Designing a minibinder for a putative nickel-responsive regulator

An isoleucine lies on a strand of the target, a putative nickel-responsive regulator from bacteria, where both helices of a 73-residue minibinder reach it. Around it spreads a surface of strands bearing a mix of nonpolar and polar side chains.

Target sequence: MHVHGHERDGAAAPAENRPDLANAKAEPSDTAADELARFSVAVPEGLLRAFDAQTARRGDTVNRSEALRDLMRASLVADEQRTPDVQVIGSLTMIYDHHTGDLTRRLDEIQHDYTAEIVSTMHVHLDHHNCLEILALKGQGARVYELADKLLGLRGVAHGELTCAATGKSLGR

Starting binder: QEYDLEKAFKELRKKLKKLFKQYKKDAKKENSEEAEEEAEAIDEVMERSNKTIDRFHRIIEEEKKKKKKKKKR

The predicted pose of the binder on its target:
Amino acid sequence: MHVHGHERDGAAAPAENRPDLANAKAEPSDTAADELARFSVAVPEGLLRAFDAQTARRGDTVNRSEALRDLMRASLVADEQRTPDVQVIGSLTMIYDHHTGDLTRRLDEIQHDYTAEIVSTMHVHLDHHNCLEILALKGQGARVYELADKLLGLRGVAHGELTCAATGKSLGR
Amino acid sequence: QEYDLEKAFKELRKKLKKLFKQYKKDAKKENSEEAEEEAEAIDEVMERSNKTIDRFHRIIEEEKKKKKKKKKR
């Protein structure tokens, strides 16, 4: 962890860092937000090694900080696709163990609240402990993503992924 | 025991294709304002879902290999 900056990083001189007062606020926030924030996180060693190895395969020009910023940006972009006015077609794939607690009941309860968005479902028993289920979805993005968050957040869902594509009606506005 | 992982995933891919093919067919018959754009979105989602299924298939295979090696018995 390290101060790029300094604000002291060469560009950080106090008065010079302020926007030109004659025209301040032409753009929201980003001029001031270009300052680097620093923080610490605890990460399992194996996870960090795997992440660093993945990052290194991207080339010497991508370091850990940059890789993390890329992930943060990607996550924020994904959130923007959750607008209520966007119609989406979706597919939610889950692998879960139906023997986990009351998982099957909770899955049913949540899905009941989204019957309008669930076009069809299918599932296959992969073995005694693994069910794979796919929900075909259609509806407003906010609703589809909300359903996915609730289902994928249940204890007992071992793997899951939502795939969505916007329909053209919602793109142009 | 009786579950053959390869057979289960083959059945799954077959069901997925049938489900989305019917969905696409129904979307075009409804003649919604953007029936063609909806059909394109359905195709995109189906393609990406197949990639997800392929990835999950490999994950489950690897998990089974690790358990089998650890048990050995």
């Amino acid at each position: 962890m390290h101060v790029h900056g300094h604000e002291r990083d060469g560009a950080a001189a106090p008065a010079e860092n302020r926007p030109d007062l004659a025209n301040a606020k032409a753009e929201p926030s980003d001029t001031a937000a270009d300052e680097l924030a620093r923080f610490s996180v605890a990460v399992p060693e194996g996870l960090l090694r795997a992440f660093d190895a993945q990052t290194a395969r991207r080339g010497d020009t991508v370091n850990r900080s940059e890789a993390l910023r890329d992930l943060m940006r990607a996550s924020l972009v994904a959130d923007e696709q959750r607008t209520p006015d966007v119609q989406v077609i979706g597919s939610l794939t889950m692998i879960y163990d139906h023997h986990t607690g009351d998982l099957t009941r909770r899955l049913d309860e949540i899905q009941h609240d989204y019957t309008a968005e669930i076009v069809s479902t299918m599932h296959v028993h992969l073995d005694h402990h693994n069910c794979l289920e796919i929900l075909a979805l259609k509806g407003q993005g906010a609703r589809v993503y909300e359903l996915a968050d609730k289902l994928l957040g249940l204890r007992g869902v071992a793997h899951g992924e939502l795939t969505c594509a916007a329909t053209g009606k919602s793109l142009g506005r | 025991q009786e579950y053959d992982l390869e057979k289960a995933f083959k059945e799954l891919r077959k069901k997925l294709k049938k489900l989305f093919k019917q969905y696409k067919k129904d979307a075009k018959k409804e003649n919604s304002e953007e029936a063609e754009e909806e059909a394109e979105a359905i195709d995109e989602v189906m393609e990406r879902s197949n990639k997800t299924i392929d990835r999950f298939h490999r994950i489950i295979e690897e998990e089974k290999k690790k358990k089998k090696k650890k048990k050995k018995r």

That isoleucine is target I89. Each variant below mutates the binder and is compared with the baseline, the best design so far. All structures and effects are computed, not measured, with each variant judged at its predicted interface.

Binder Y23 rests on target I89, V119 and K138, while binder T52 touches target T93 and hydrogen-bonds to E161. What follows from Y23F and T52V?

Result: The predicted effect is positive, and both mutations enter the baseline. F23 keeps its neighbors and adds target A136; V52 stays against target T93 and E161 without the hydrogen bond. Each mutation removes a hydroxyl, which may suit these packed positions, though their contributions cannot be separated.

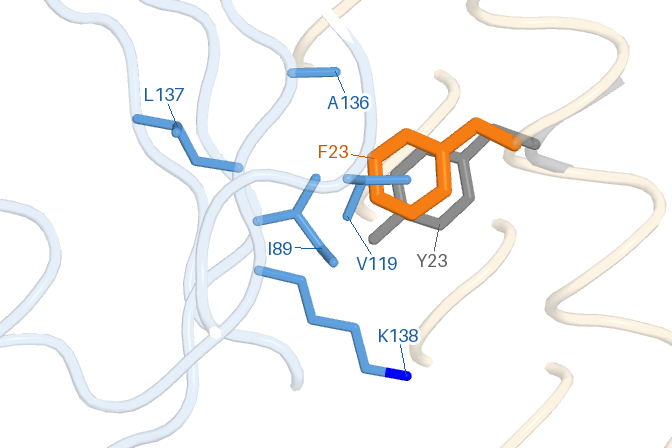
Y23F beside target I89, V119, A136 and K138, with the old side chain gray, the new one orange and target residues blue. Each close-up shows one of several predicted models, with close polar atoms joined by dashes; the text counts only contacts that most of the models share.

Binder Y3, in a loop, touches target D127 and H128, and binder I60, on helix 2, meets target I95. How do Y3P and I60M fare?

Result: The pair is computed to be neutral, so the baseline stands. P3 touches target L126 and D127, and M60 extends to L126 and N130. Other contacts form too, but binder K64 loses its salt bridge to target D127, so gains and losses may cancel.

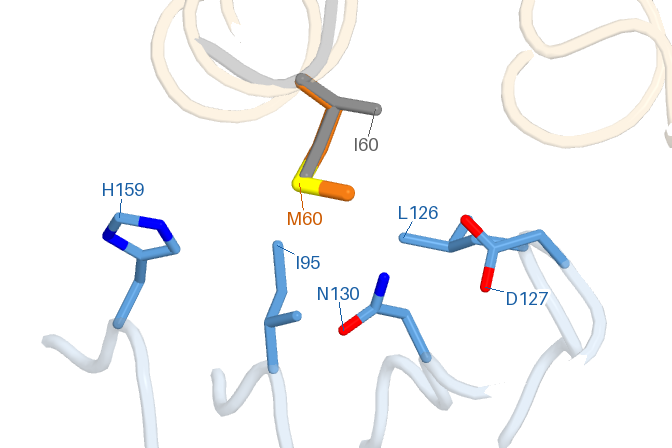
I60M near target I95, L126 and N130, with the old binder overlaid on the new pose.

On helix 2, I53 lies against target I134 and R55 forms a salt bridge with target E161. What do I53F and R55Y do?

Result: The predicted effect is strongly negative, and the variant is dropped. F53 touches target T93 and I134, while Y55 finds no lasting partner. Helix 1 loses contacts with target L126 and I134. The missing salt bridge could be responsible, as could a bulky ring displacing the neighboring helix.

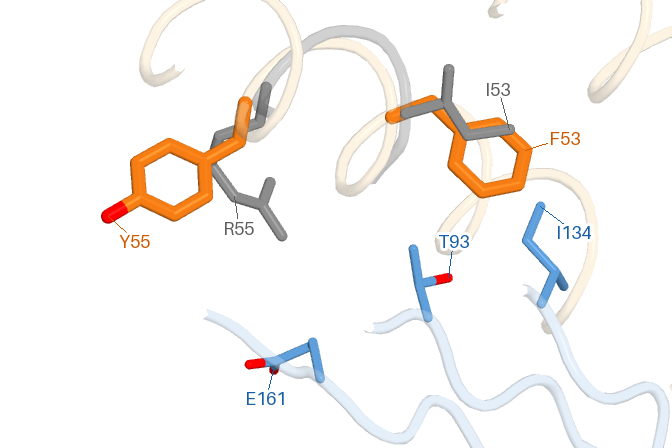
I53F and R55Y with target T93, I134 and E161.

Binder S49 hydrogen-bonds to target S91, and binder Y3 lies by target D127 and H128. What happens with Y3F and S49T?

Result: The computed effect is negligible, and neither is kept. F3 has no stable target contact, while T49 preserves the hydrogen bond and also presses against target S91. Threonine's hydroxyl apparently does the same job as serine's.

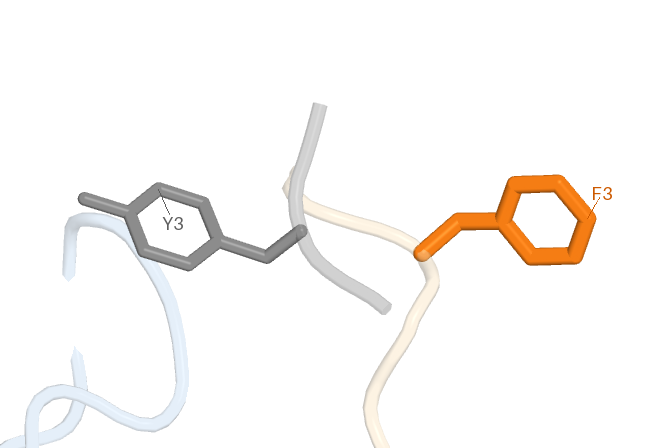
Y3F, with the old binder overlaid on the new pose and no target residue near enough to draw.

The backbone of binder Q1 hydrogen-bonds to target H128, and binder E44 touches target A165. How do Q1E and E44Q compare with the baseline?

Result: They are predicted to be neutral, leaving it in place. E1 only grazes target H128, Q44 still meets A165, and binder E34 picks up target K169. Contact with an alanine presumably needs no charge.

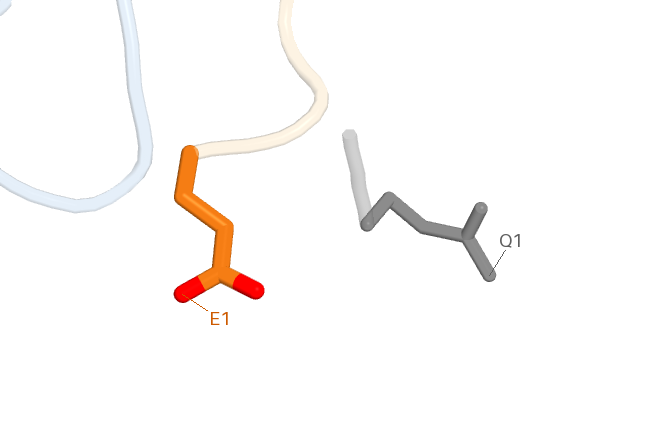
Q1E, with the old binder superimposed on the new pose and no target residue within drawing range.

A8 on helix 1 sits against target L126, and I42 on helix 2 against target I89. What is the effect of A8G and I42A?

Result: The variant is computed to be unfavorable and is set aside. Both smaller residues scarcely reach the target, and binder A41 also loses target I89. Thinner nonpolar packing is a likely cause, and glycine may loosen the helix as well.

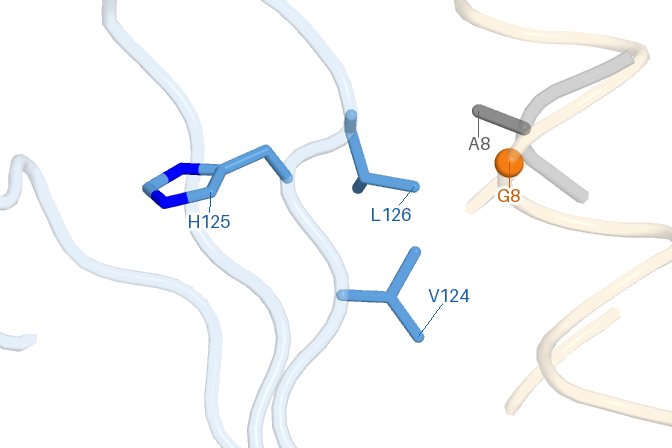
A8G beside target V124, H125 and L126.

Binder F9 contacts target L126 and L132, while binder F56 covers target T93, I95, H159 and G160. What comes of F9Y and F56L?

Result: A negative effect is predicted, so both phenylalanines stay. Y9 loses target L132, L56 retains only I95 and H159, and binder I59 slips off H159. Leucine may be too small to span this patch, or tyrosine's hydroxyl may sit poorly among leucines.

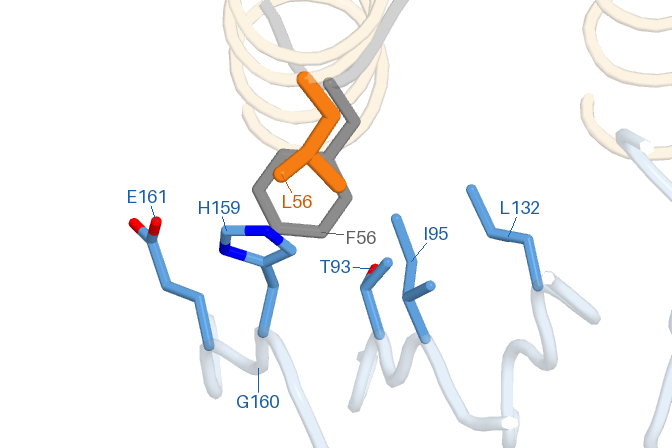
F56L among target T93, I95, H159 and G160.

Binder R48 leans on target T163 and hydrogen-bonds to the C164 backbone, while binder Q1 bonds to target H128. What do Q1G and R48K bring?

Result: Their predicted effect is neutral, and the baseline holds. G1 has no settled contact, but K48 reproduces arginine's interactions, probably because it too is a long hydrogen-bond donor.

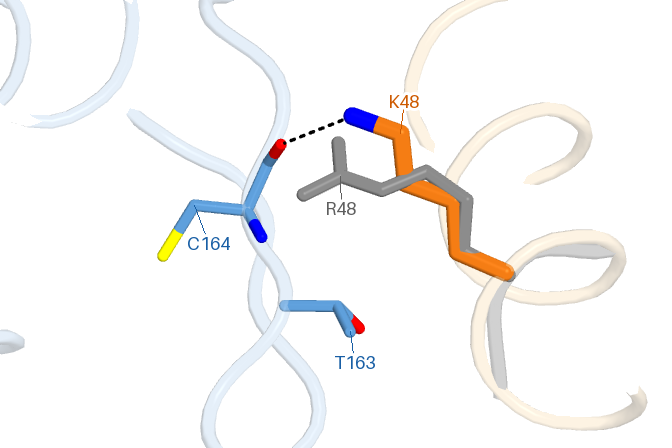
R48K with target T163 and C164, the old binder overlaid on the new pose.

Late in helix 2, I60 touches target I95 and K64 forms a salt bridge with target D127. What if they change through I60T and K64S?

Result: Essentially no change is computed, and neither is adopted. T60 only brushes target I95 and L126, and S64 loses the bridge, while binder K15 gains a hydrogen bond to the target H123 backbone. These outlying contacts may contribute little, or the new bond may compensate.

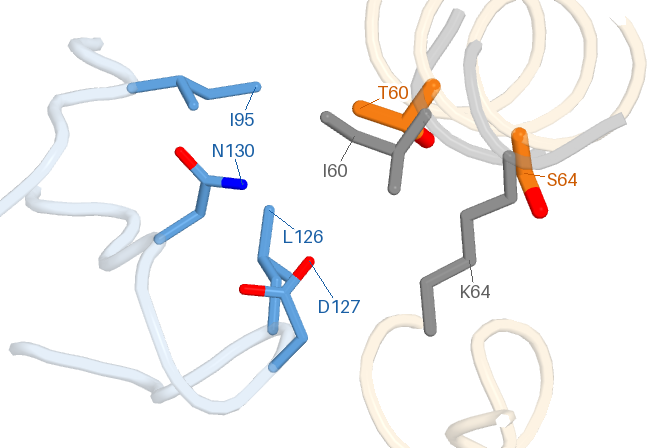
I60T and K64S near target I95, L126 and D127.

Binder F23 lies on target I89, V119, A136 and K138, and binder Y3 on target D127 and H128. How does a variant with Y3E and F23M do?

Result: It is computed to be neutral and is not carried forward. E3 makes no lasting contact, and M23 keeps just target I89 and V119. Nonpolar cover of those residues may be enough here.

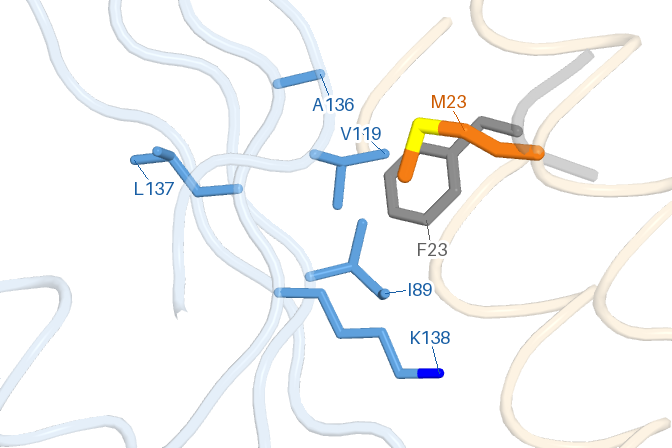
F23M beside target I89, V119, A136 and K138.

Binder F20 lightly brushes target S91 and A136, while binder E38 rests on target I89 and forms a salt bridge with K138. What do F20K and E38Q produce?

Result: They are computed to be strongly unfavorable and are discarded. K20 has no stable partner, Q38 shifts to target T167, and helix 1 loses contacts with target S120, L126 and I134. The broken salt bridge may matter, and a charge replacing F20 may disturb the binder's own packing.

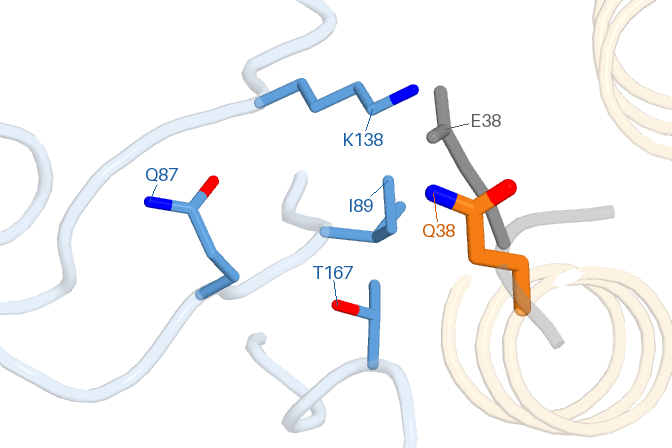
E38Q with target Q87, I89, K138 and T167.

On helix 1, L16 touches target I134, and L19 touches target S120 and M122. What about L16H and L19M?

Result: This pair is computed to be favorable and joins the baseline. H16 still meets target I134, M19 adds T121, I134 and A136 to its earlier neighbors, and binder F20 settles onto target S91. Methionine's longer, flexible chain plausibly fits across the strands better, but neither mutation is tested alone.

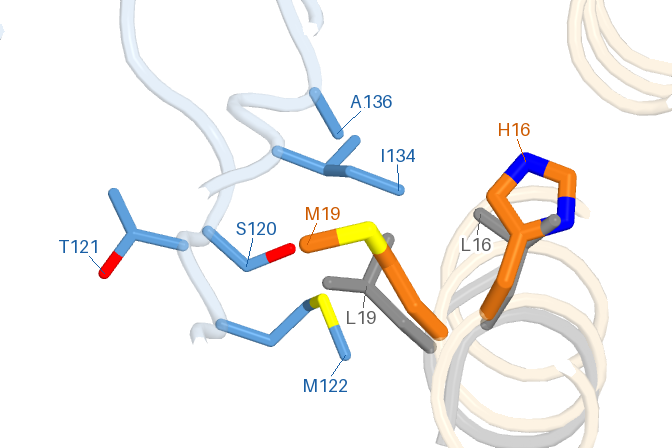
L19M and L16H against target S120, T121, M122, I134 and A136.

Binder A8 touches target L126, and binder R48 engages target T163 and C164. What is the outcome of A8K with R48K?

Result: The predicted effect is neutral, so the baseline is unchanged. K8 reaches target V124 as well as L126, and K48 again keeps the backbone hydrogen bond. Lysine's hydrocarbon stem can probably stand in for alanine's methyl group.

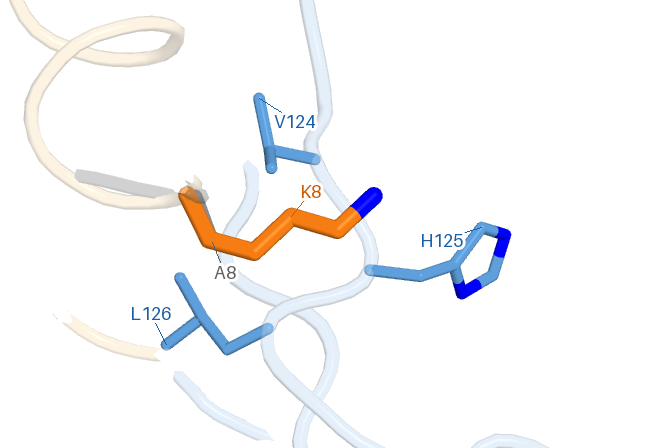
A8K near target V124, H125 and L126.

Binder K18 has no regular target partner, whereas A8 meets target L126. What does A8K do alongside K18E?

Result: The computed effect is again negligible, and neither is retained. K8 lies on target V124 and L126, while E18 remains out of contact, which likely explains why reversing its charge is tolerated.

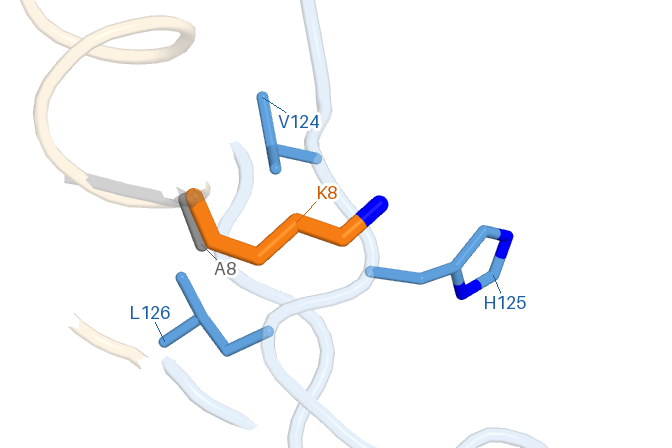
A8K alongside target V124, H125 and L126.

Binder E38 contacts target I89 and pairs with the charge of K138, and binder A8 contacts target L126. How do A8K and E38D turn out?

Result: Neutral is the prediction, and the baseline stays. K8 again adds target V124. D38 gives up its packing but preserves the salt bridge to target K138, suggesting that charge counts for more than length here.

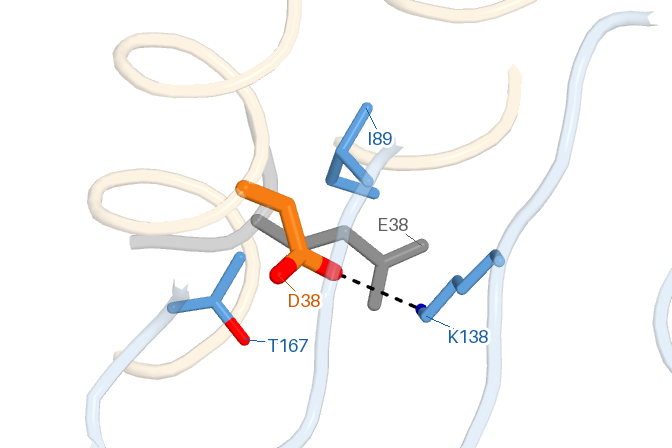
E38D with target I89, K138 and T167.

Binder L12 nestles among target M122, V124 and L132, a helical turn from A8 on target L126. What results from A8K and L12A?

Result: The variant is computed to be neutral and is not kept. A12 retains only target V124, and binder F9 loses target L132. Binder K8 and K15 both gain target V124, and K15 bonds to the H123 backbone, possibly offsetting the lost packing.

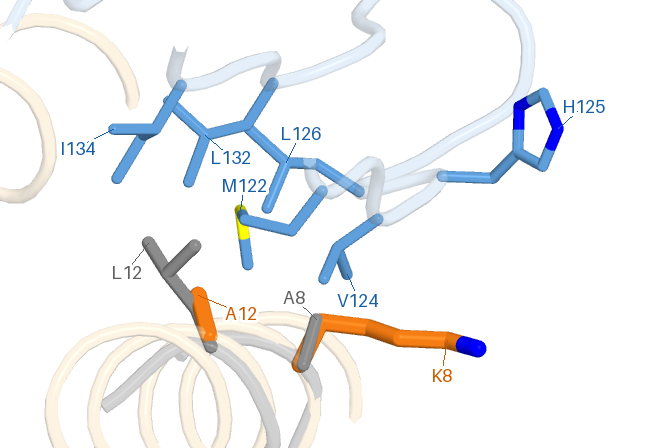
L12A and A8K among target M122, V124, L126 and L132.

The best design overall carries L16H, L19M, Y23F and T52V. Its predicted effect relative to the start is positive, and its interface is modelled with confidence.

Final binder: QEYDLEKAFKELRKKHKKMFKQFKKDAKKENSEEAEEEAEAIDEVMERSNKVIDRFHRIIEEEKKKKKKKKKR

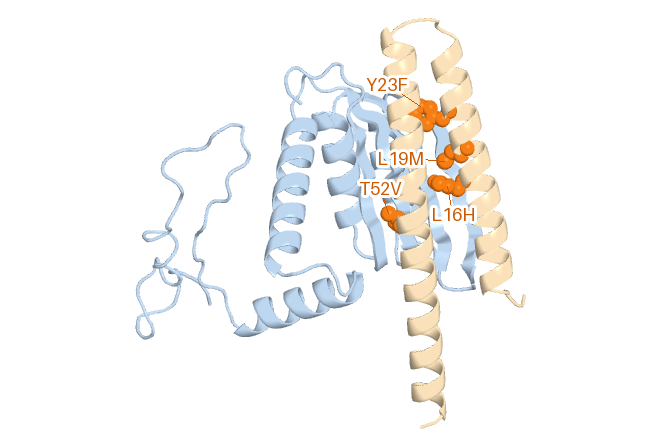
The final complex, with the target pale blue, the binder pale orange and side chains that differ from the start as orange spheres.

For this target, the predictions favor broad nonpolar cover of the strands. On the binder, that means methionine at 19 (tested with histidine at 16), phenylalanine or methionine at 23, valine at 52, and retention of F9, F20, I42, I53 and F56. V45, never varied, also lies against target I89. Among polar contacts, they favor keeping an acid at 38 for target K138, a hydroxyl at 49 for target S91, a long donor at 48 for the target C164 backbone, and R55 for target E161.

Binder positions 1, 3, 18, 44, 60 and 64 appear tolerant. Since mutations come in pairs, the warnings do too: the predictions favor avoiding shrinkage at 8 and 42, tyrosine at 9 with leucine at 56, and above all aromatic rings at 53 and 55, or lysine at 20 with loss of the charge at 38.